Researcher: The target is a peptidylprolyl isomerase from Basidiomycota: MAKPGNRVSMRYVGKLQNGSVFDSNTKGRPFSFRLGKGEVIKGWDEGVKGMQVGSERRLTCPPHLAYGKTKLPGIPANSTLIFDVKLLEIK

The starting nanobody, numbered sequentially along its chain, is: QVQLQESGGGLVQAGGSLRLSCAASGRTSSIYVTGWFRQAPGTEREFVAAISWSDGSTYYADSVKGRFTISIDKAKNTVYLQMNSLKPEDTAVYYCAAIGRSRFGIYRYYWGQGTQVTVSS

The two are predicted to dock like this:
């Protein structure tokens, strides 16, 4: 199971509430990060904990668990973000 | 990879001013937003201010509006936080944070090590 401090490798599709995809990683080199260290939004650091390798989750991240007031390319300010994630590997 | 280094913290009396600096190095072309969070003992890290590298848009927490000003010098890859009219409740470790896009990832945060600001009455 994924625990804080683990390095995890993930697949994901990220969507706005209206269903528009703003980012994805569905093939090629997976996305990797150190869980629980603030490298990703809080919604990911909390939502990936306890995942088993090969499992999938849908993470719904309100602004305070995502990017808050900050506008980014493809992500309006104060957005709720929806991620379908799959855990590929725990190191 | 992005590295962030804060400077400018210290001890100041209430009503005083400090200017924090955050120098970015590494893959700075990948940075979209740089800003500041702060954390007092026993509290969660809270947003303070941020500035966009592309268009200069600024964002402020309500608790600091009118007192703090964030700015950017793109030529030096440095973001500044001018803190005026400081209050004891502004006492915290201030962390520079950047939001950037890694080659294989979503927007991620990069963090500095923090600088202490202490406001005495």
């Amino acid at each position: 199971m994924a625990k804080p401090g683990n390095r995890v490798s993930m697949r994901y599709v990220g969507k706005l509430q209206n269903g528009s995809v703003f980012d994805s990683n569905t093939k090629g080199r997976p996305f990797s990060f150190r869980l629980g260290k603030g490298e990703v939004i809080k919604g990911w650091d909390e939502g990936v904990k306890g995942m088993q390798v090969g499992s999938e989750r849908r993470l719904t991240c309100p602004p305070h668990l995502a990017y808050g007031k900050t506008k980014l390319p493809g992500i309006p300010a104060n957005s709720t973000l929806i991620f379908d994630v799959k855990l590929l590997e725990i190191k | 990879q992005v590295q962030l280094q804060e400077s400018g913290g210290g001890l100041v009396q209430a009503g005083g001013s400090l200017r924090l600096s955050c120098a970015a190095s590494g893959r700075t072309s990948s940075i979209y937003v740089t800003g500041w969070f702060r954390q007092a003992p026993g509290t969660e890290r809270e947003f303070v201010a941020a500035i966009s590298w592309s268009d200069g848009s600024t964002y402020y927490a309500d608790s600091v509006k009118g007192r703090f000003t964030i700015s950017i010098d793109k030529a030096k890859n440095t973001v500044y936080l001018q803190m005026n009219s400081l209050k004891p409740e502004d006492t915290a470790v201030y962390y520079c944070a950047a939001i950037g896009r890694s080659r294989f990832g979503i927007y991620r945060y990069y963090w500095g090590q923090g600088t202490q600001v202490t406001v005495s009455s």

Modeller: All structures and binding effects here are presumably reasonable estimates from structure prediction, not measurements.

Researcher: What happens with Tyr59Asn in the binder's CDR2, plus Phe104Arg and Tyr109Phe in CDR3?

Modeller: Predicted binding is about the same, so the start remains the current lead. Position 59 gives up its contact with target Thr70, and 104 loses target Asn25 and Arg29. Phe109 keeps the backbone hydrogen bond to target Glu39 and adds contact with Val40, so losses and gains may cancel.

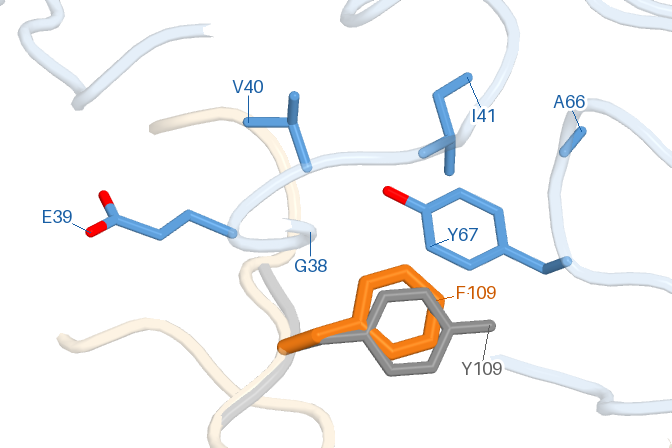
Tyr109Phe near target Glu39, Val40, Ile41 and Tyr67, with the old side chain gray, the new one orange and target residues blue. Here and below, any dashes link polar atoms that lie close in one sampled model; the description keeps to bonds found in a majority of the models.

Researcher: And Tyr109Phe alone?

Modeller: It ranks level with the start and is not kept. Either ring rests against target Ile41 and Tyr67, which suggests the hydroxyl is dispensable.

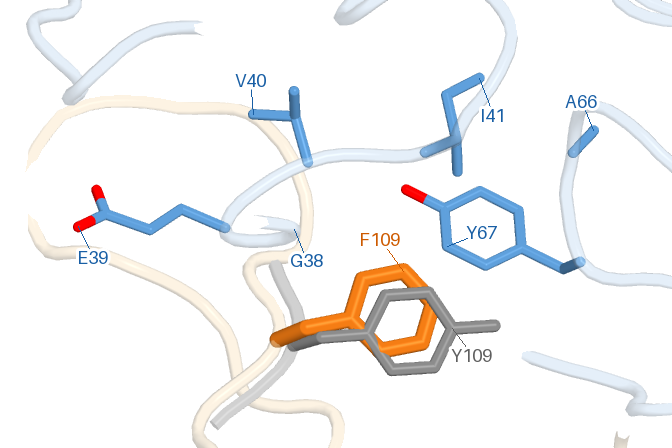
Tyr109Phe beside target Glu39, Ile41 and Tyr67.

Researcher: What about Tyr59Val, Phe104Gly and Tyr109Phe together?

Modeller: Predicted binding is stronger, and this becomes the current lead. Val59 lies against target Lys69 instead of Thr70. Gly104 gives up target Arg29, but its backbone now hydrogen-bonds to Tyr12 as well as Asn25, perhaps because glycine lets the loop bend more freely. Tyr109Phe is neutral alone, so the gain probably involves the other mutations, whose effects cannot be separated.

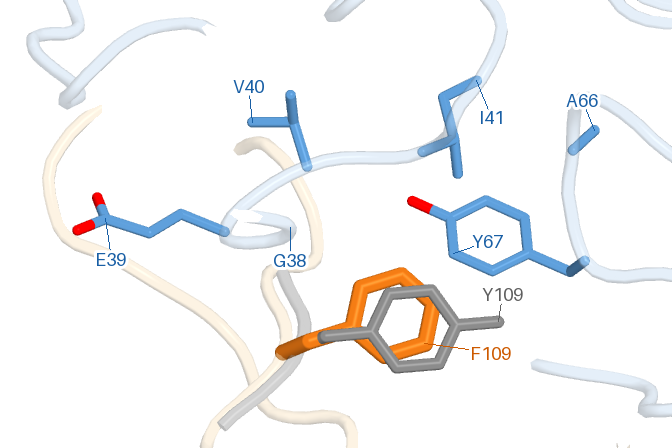
Tyr109Phe with target Val40, Ile41 and Tyr67.

Researcher: How does the lead take Ser57Thr in CDR2, with Ile99Val and Gly105Lys in CDR3?

Modeller: That design ranks lower. The shorter Val99 still reaches target Leu72 but loses Tyr67, and binder Gly104 loses its hydrogen bond to target Asn25. Positions 57 and 105 only graze the target before and after. No single mutation can be blamed.

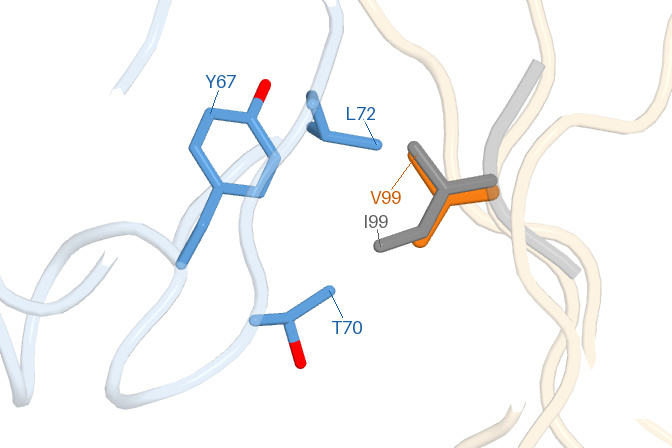
Ile99Val near target Tyr67, Thr70 and Leu72.

Researcher: Suppose the only mutation is Gly105Ile?

Modeller: Predicted affinity is lower. Ile105 gains contact and a backbone hydrogen bond with target Asp23, but its neighbours pay. Binder Arg101 loses its salt bridge to Asp23, while Gly104 and Ile106 lose hydrogen bonds to target Asn25 and Tyr12. A bulky side chain here seems to displace the loop.

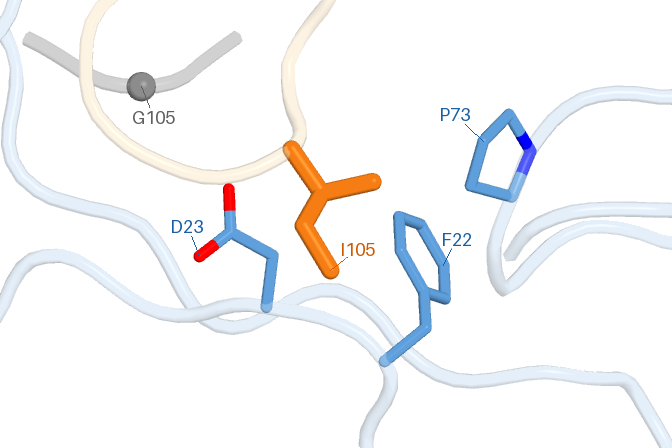
Gly105Ile near target Phe22, Asp23 and Pro73, with the old binder laid onto the new pose.

Researcher: What does Arg101Leu do in the same loop?

Modeller: It brings a large predicted loss. Arginine pairs with target Asp23, whereas leucine finds no lasting partner. That charge pair may help hold this version of the loop in place.

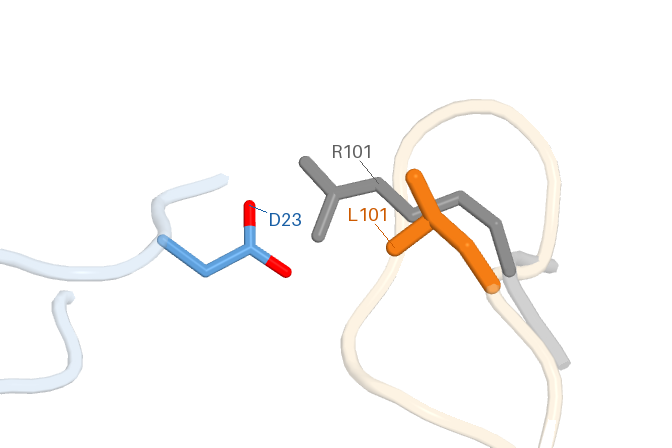
Arg101Leu and target Asp23.

Researcher: And Phe109Asn?

Modeller: Predicted binding is weaker. Asparagine adds hydrogen bonds to the target backbone at Gly38 and Val40, but loses the ring's contacts with Ile41 and Tyr67. Polar bonds apparently cannot replace covering that hydrophobic patch.

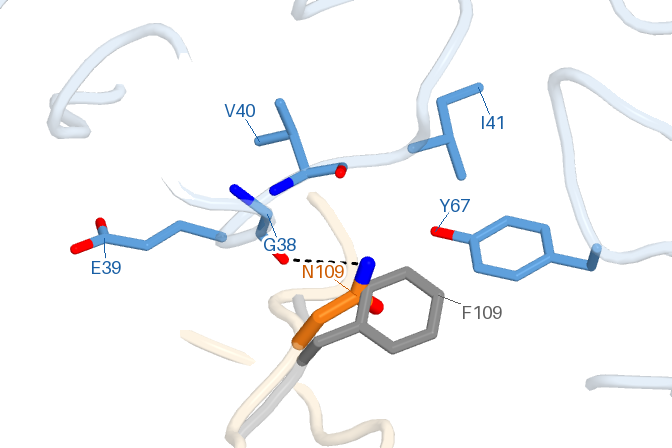
Phe109Asn among target Gly38, Val40, Ile41 and Tyr67.

Researcher: In CDR1, what about Tyr32Phe?

Modeller: The ranking hardly moves, and the lead keeps its tyrosine. Both rings sit against target Pro73, so the hydroxyl seems to add little.

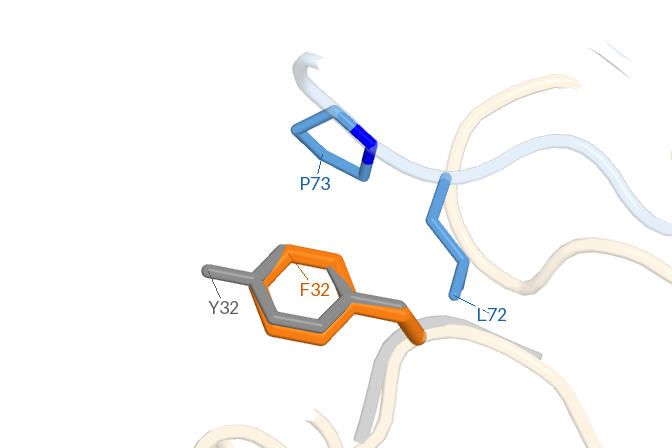
Tyr32Phe beside target Leu72 and Pro73.

Researcher: How does Ser52Asp in CDR2 fare?

Modeller: Predicted affinity is higher, making this the current lead. Serine has no persistent target contact, while aspartate forms a salt bridge with Lys71, in a target loop that also carries Lys69. Charge complementarity is the likely reason, though binder Tyr107 also regains contact with target Pro73.

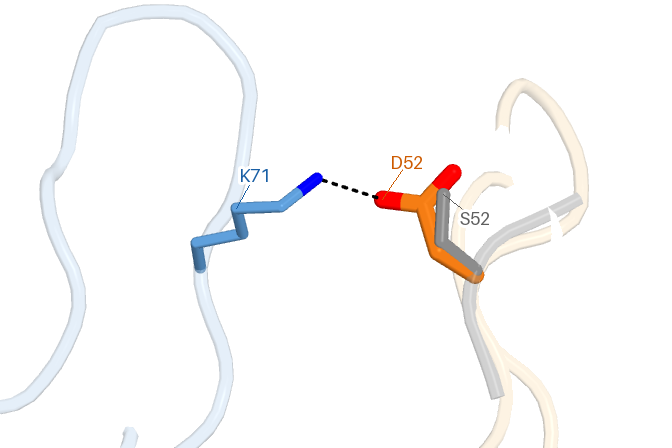
Ser52Asp and target Lys71.

Researcher: Back in CDR3, what comes of Tyr107Lys?

Modeller: Predicted binding is far weaker. Tyrosine nestles among target Tyr67, Leu72, Pro73 and Ile75, with hydrogen bonds to Tyr67 and the Pro73 backbone. The lysine design cannot be placed reliably, so its contacts are unknown, but a charge probably suits this nonpolar site poorly.

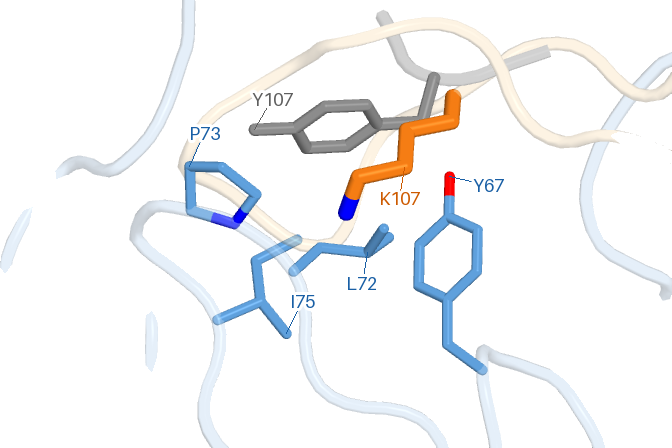
Tyr107Lys near target Tyr67, Leu72, Pro73 and Ile75, with the variant laid onto the earlier design's pose.

Researcher: What if Asp52Lys, Gly105Lys and Phe109Tyr are combined?

Modeller: The design ranks much lower, with no trustworthy pose. Lys52 replaces the partner of target Lys71 with a like charge, and Lys105 adds bulk where isoleucine is already unfavorable. Tyrosine at 109 is tolerated in the start, so the lysines are the likelier causes, though neither is isolated.

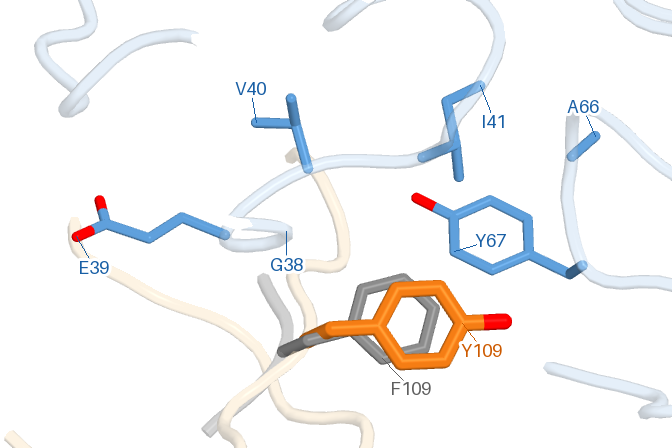
Phe109Tyr near target Glu39, Val40, Ile41 and Tyr67.

Researcher: And Tyr107Pro?

Modeller: That gives a large predicted gain and becomes the current lead. Proline keeps the backbone hydrogen bond to target Tyr67 and the contacts with Tyr67 and Leu72, while giving up Pro73 and Ile75. Binder Tyr32 now reaches target Leu72, Gly105 hydrogen-bonds to Tyr12, and Ile106 meets Val40. The compact, rigid ring may help the loop seat itself. Binder Arg101 loses its salt bridge to target Asp23, so that pair is evidently not needed in every version of the loop.

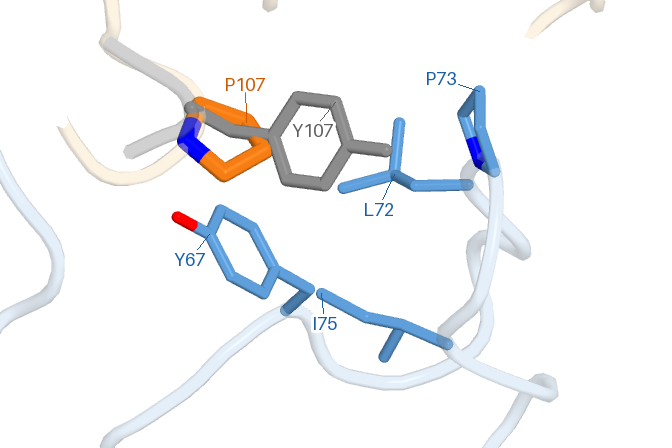
Tyr107Pro among target Tyr67, Leu72, Pro73 and Ile75.

Researcher: What does Pro107Phe do from there?

Modeller: Predicted affinity drops. Phenylalanine reaches target Pro73 and Ile75 but loses the backbone hydrogen bond to Tyr67. Binder Gly105 also loses its bond to target Tyr12, and Ile106 trades contact with Tyr12 and Phe31 for Asp23. The bigger ring appears to unseat its neighbours.

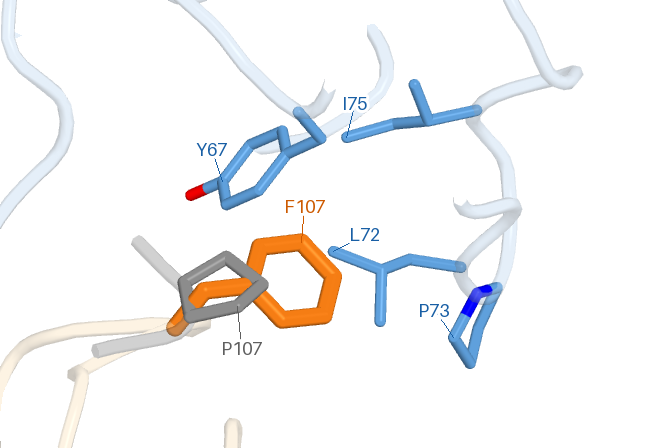
Pro107Phe with target Tyr67, Leu72, Pro73 and Ile75.

Researcher: What about Ile99Thr, at the base of CDR3?

Modeller: It ranks far below the lead. Isoleucine lies against target Tyr67 and Leu72, and the threonine design has no dependable pose. Threonine is also branched, but smaller and polar, which plausibly suits those hydrophobic partners badly.

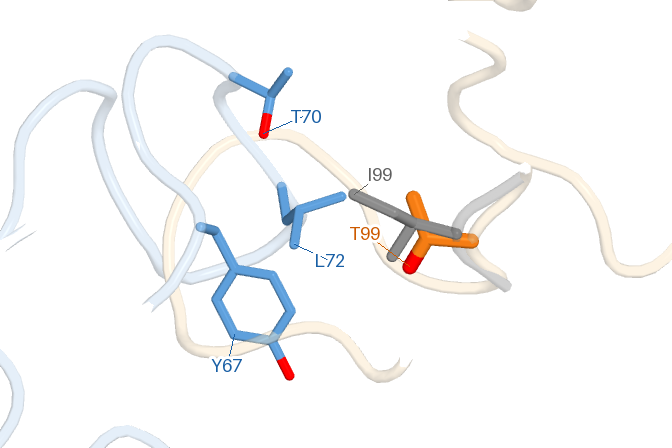
Ile99Thr near target Tyr67, Thr70 and Leu72, with the variant laid onto the earlier design's pose.

Researcher: And Ile106Ala, mid-loop?

Modeller: The predicted loss is large. Isoleucine fills a target pocket lined by Tyr12, Phe31, Val40, Trp44 and Phe83. Alanine keeps the backbone hydrogen bond and touches Tyr12 and Phe31, but misses the rest, presumably leaving a cavity. Binder Pro107 also loses its hydrogen bond to target Tyr67.

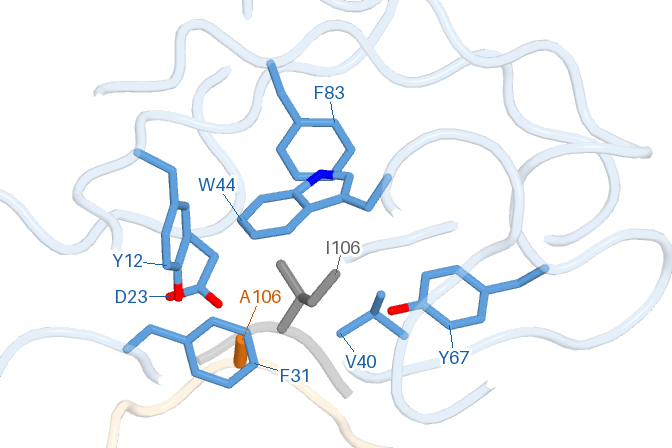
Ile106Ala among target Tyr12, Phe31, Val40, Trp44 and Phe83.

Researcher: How about Ile99Ser?

Modeller: Predicted binding is much weaker, and the pose is uncertain. As with threonine, a small polar side chain probably cannot replace isoleucine against target Tyr67 and Leu72.

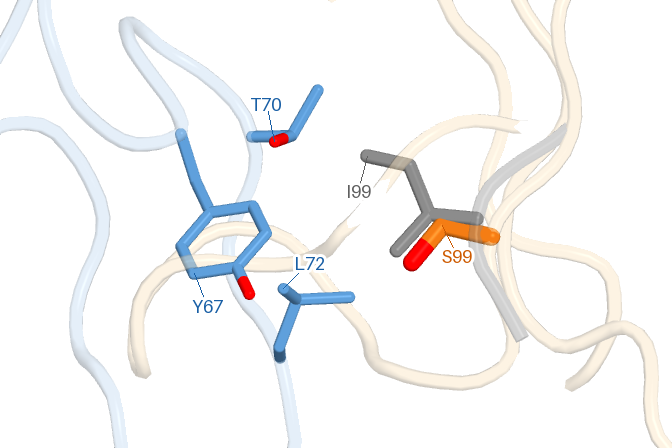
Ile99Ser near target Tyr67, Thr70 and Leu72, with the variant laid onto the earlier design's pose.

Researcher: What happens with Pro107Asp?

Modeller: Predicted affinity is far lower, and no reliable arrangement emerges. Aspartate puts a charge where proline meets target Tyr67 and Leu72. Taken with the lysine result, this suggests the site disfavors either sign.

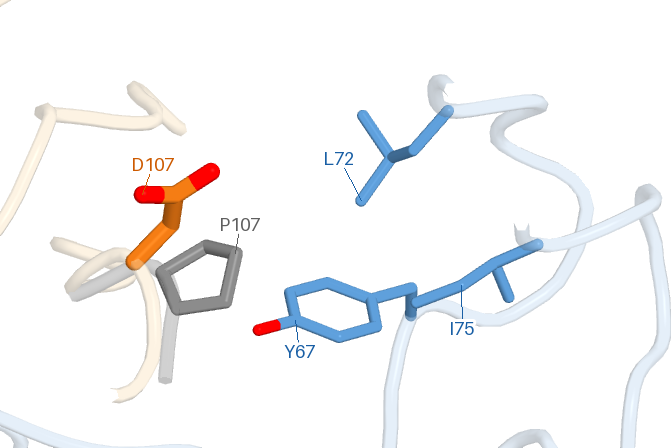
Pro107Asp near target Tyr67, Leu72 and Ile75.

Researcher: And Val33Asn in CDR1, together with Val59Asp and Ile99Val?

Modeller: This design ranks far lower. Asn33 settles against target Thr70, which valine only brushes, and Val99 retains Tyr67 and Leu72. Asp59 forms a salt bridge with target Lys69, but binder Tyr60 and Asp62 lose their bonds to that lysine, and binder Glu44 loses target Lys42. The new charge pair may simply displace existing ones, though the mutations cannot be judged separately.

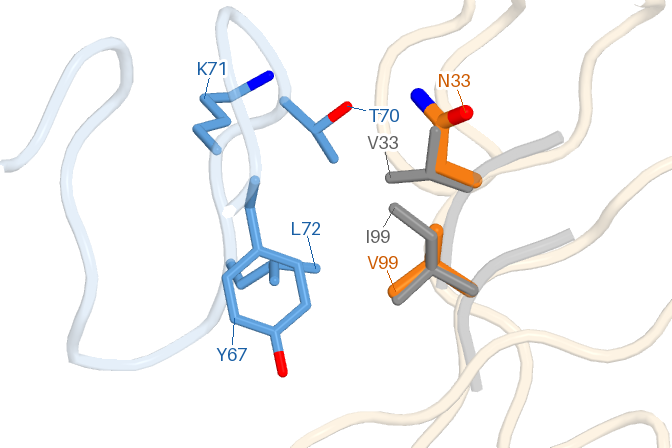
Ile99Val and Val33Asn near target Tyr67, Thr70, Lys71 and Leu72.

Researcher: Which design ranks highest overall?

Modeller: The lead carrying Ser52Asp, Tyr59Val, Phe104Gly, Tyr107Pro and Tyr109Phe. Its predicted binding is far stronger than the start's, and its interface is modelled with confidence: QVQLQESGGGLVQAGGSLRLSCAASGRTSSIYVTGWFRQAPGTEREFVAAIDWSDGSTVYADSVKGRFTISIDKAKNTVYLQMNSLKPEDTAVYYCAAIGRSRGGIPRFYWGQGTQVTVSS

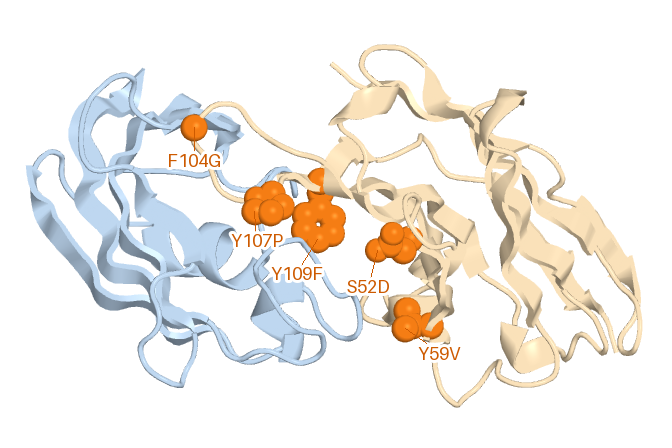
The whole final complex, target pale blue and binder pale orange, with side chains that differ from the start as orange spheres.

Researcher: So what does this target want from a binder?

Modeller: The predictions favor a hydrophobic CDR3 core. Ile106 fills the target's aromatic pocket, Ile99 and a compact Pro107 meet target Tyr67 and Leu72, and an aromatic ring at 109 covers Ile41 and Tyr67. Glycines at 104 and 105 accompany backbone hydrogen bonds to target Asn25 and Tyr12. At the edge, binder Asp52 and Asp55 pair with target Lys71, Asp62 with Lys69, Glu44 with Lys42, and Arg108 with Glu39.

They disfavor small polar residues at 99 or 109, shrinking 106, bulk at 105 and charge at 107. Arg101 is safer kept, since leucine there is a large predicted loss in an earlier lead. A new contact also seems a poor trade when it costs neighbouring residues their own.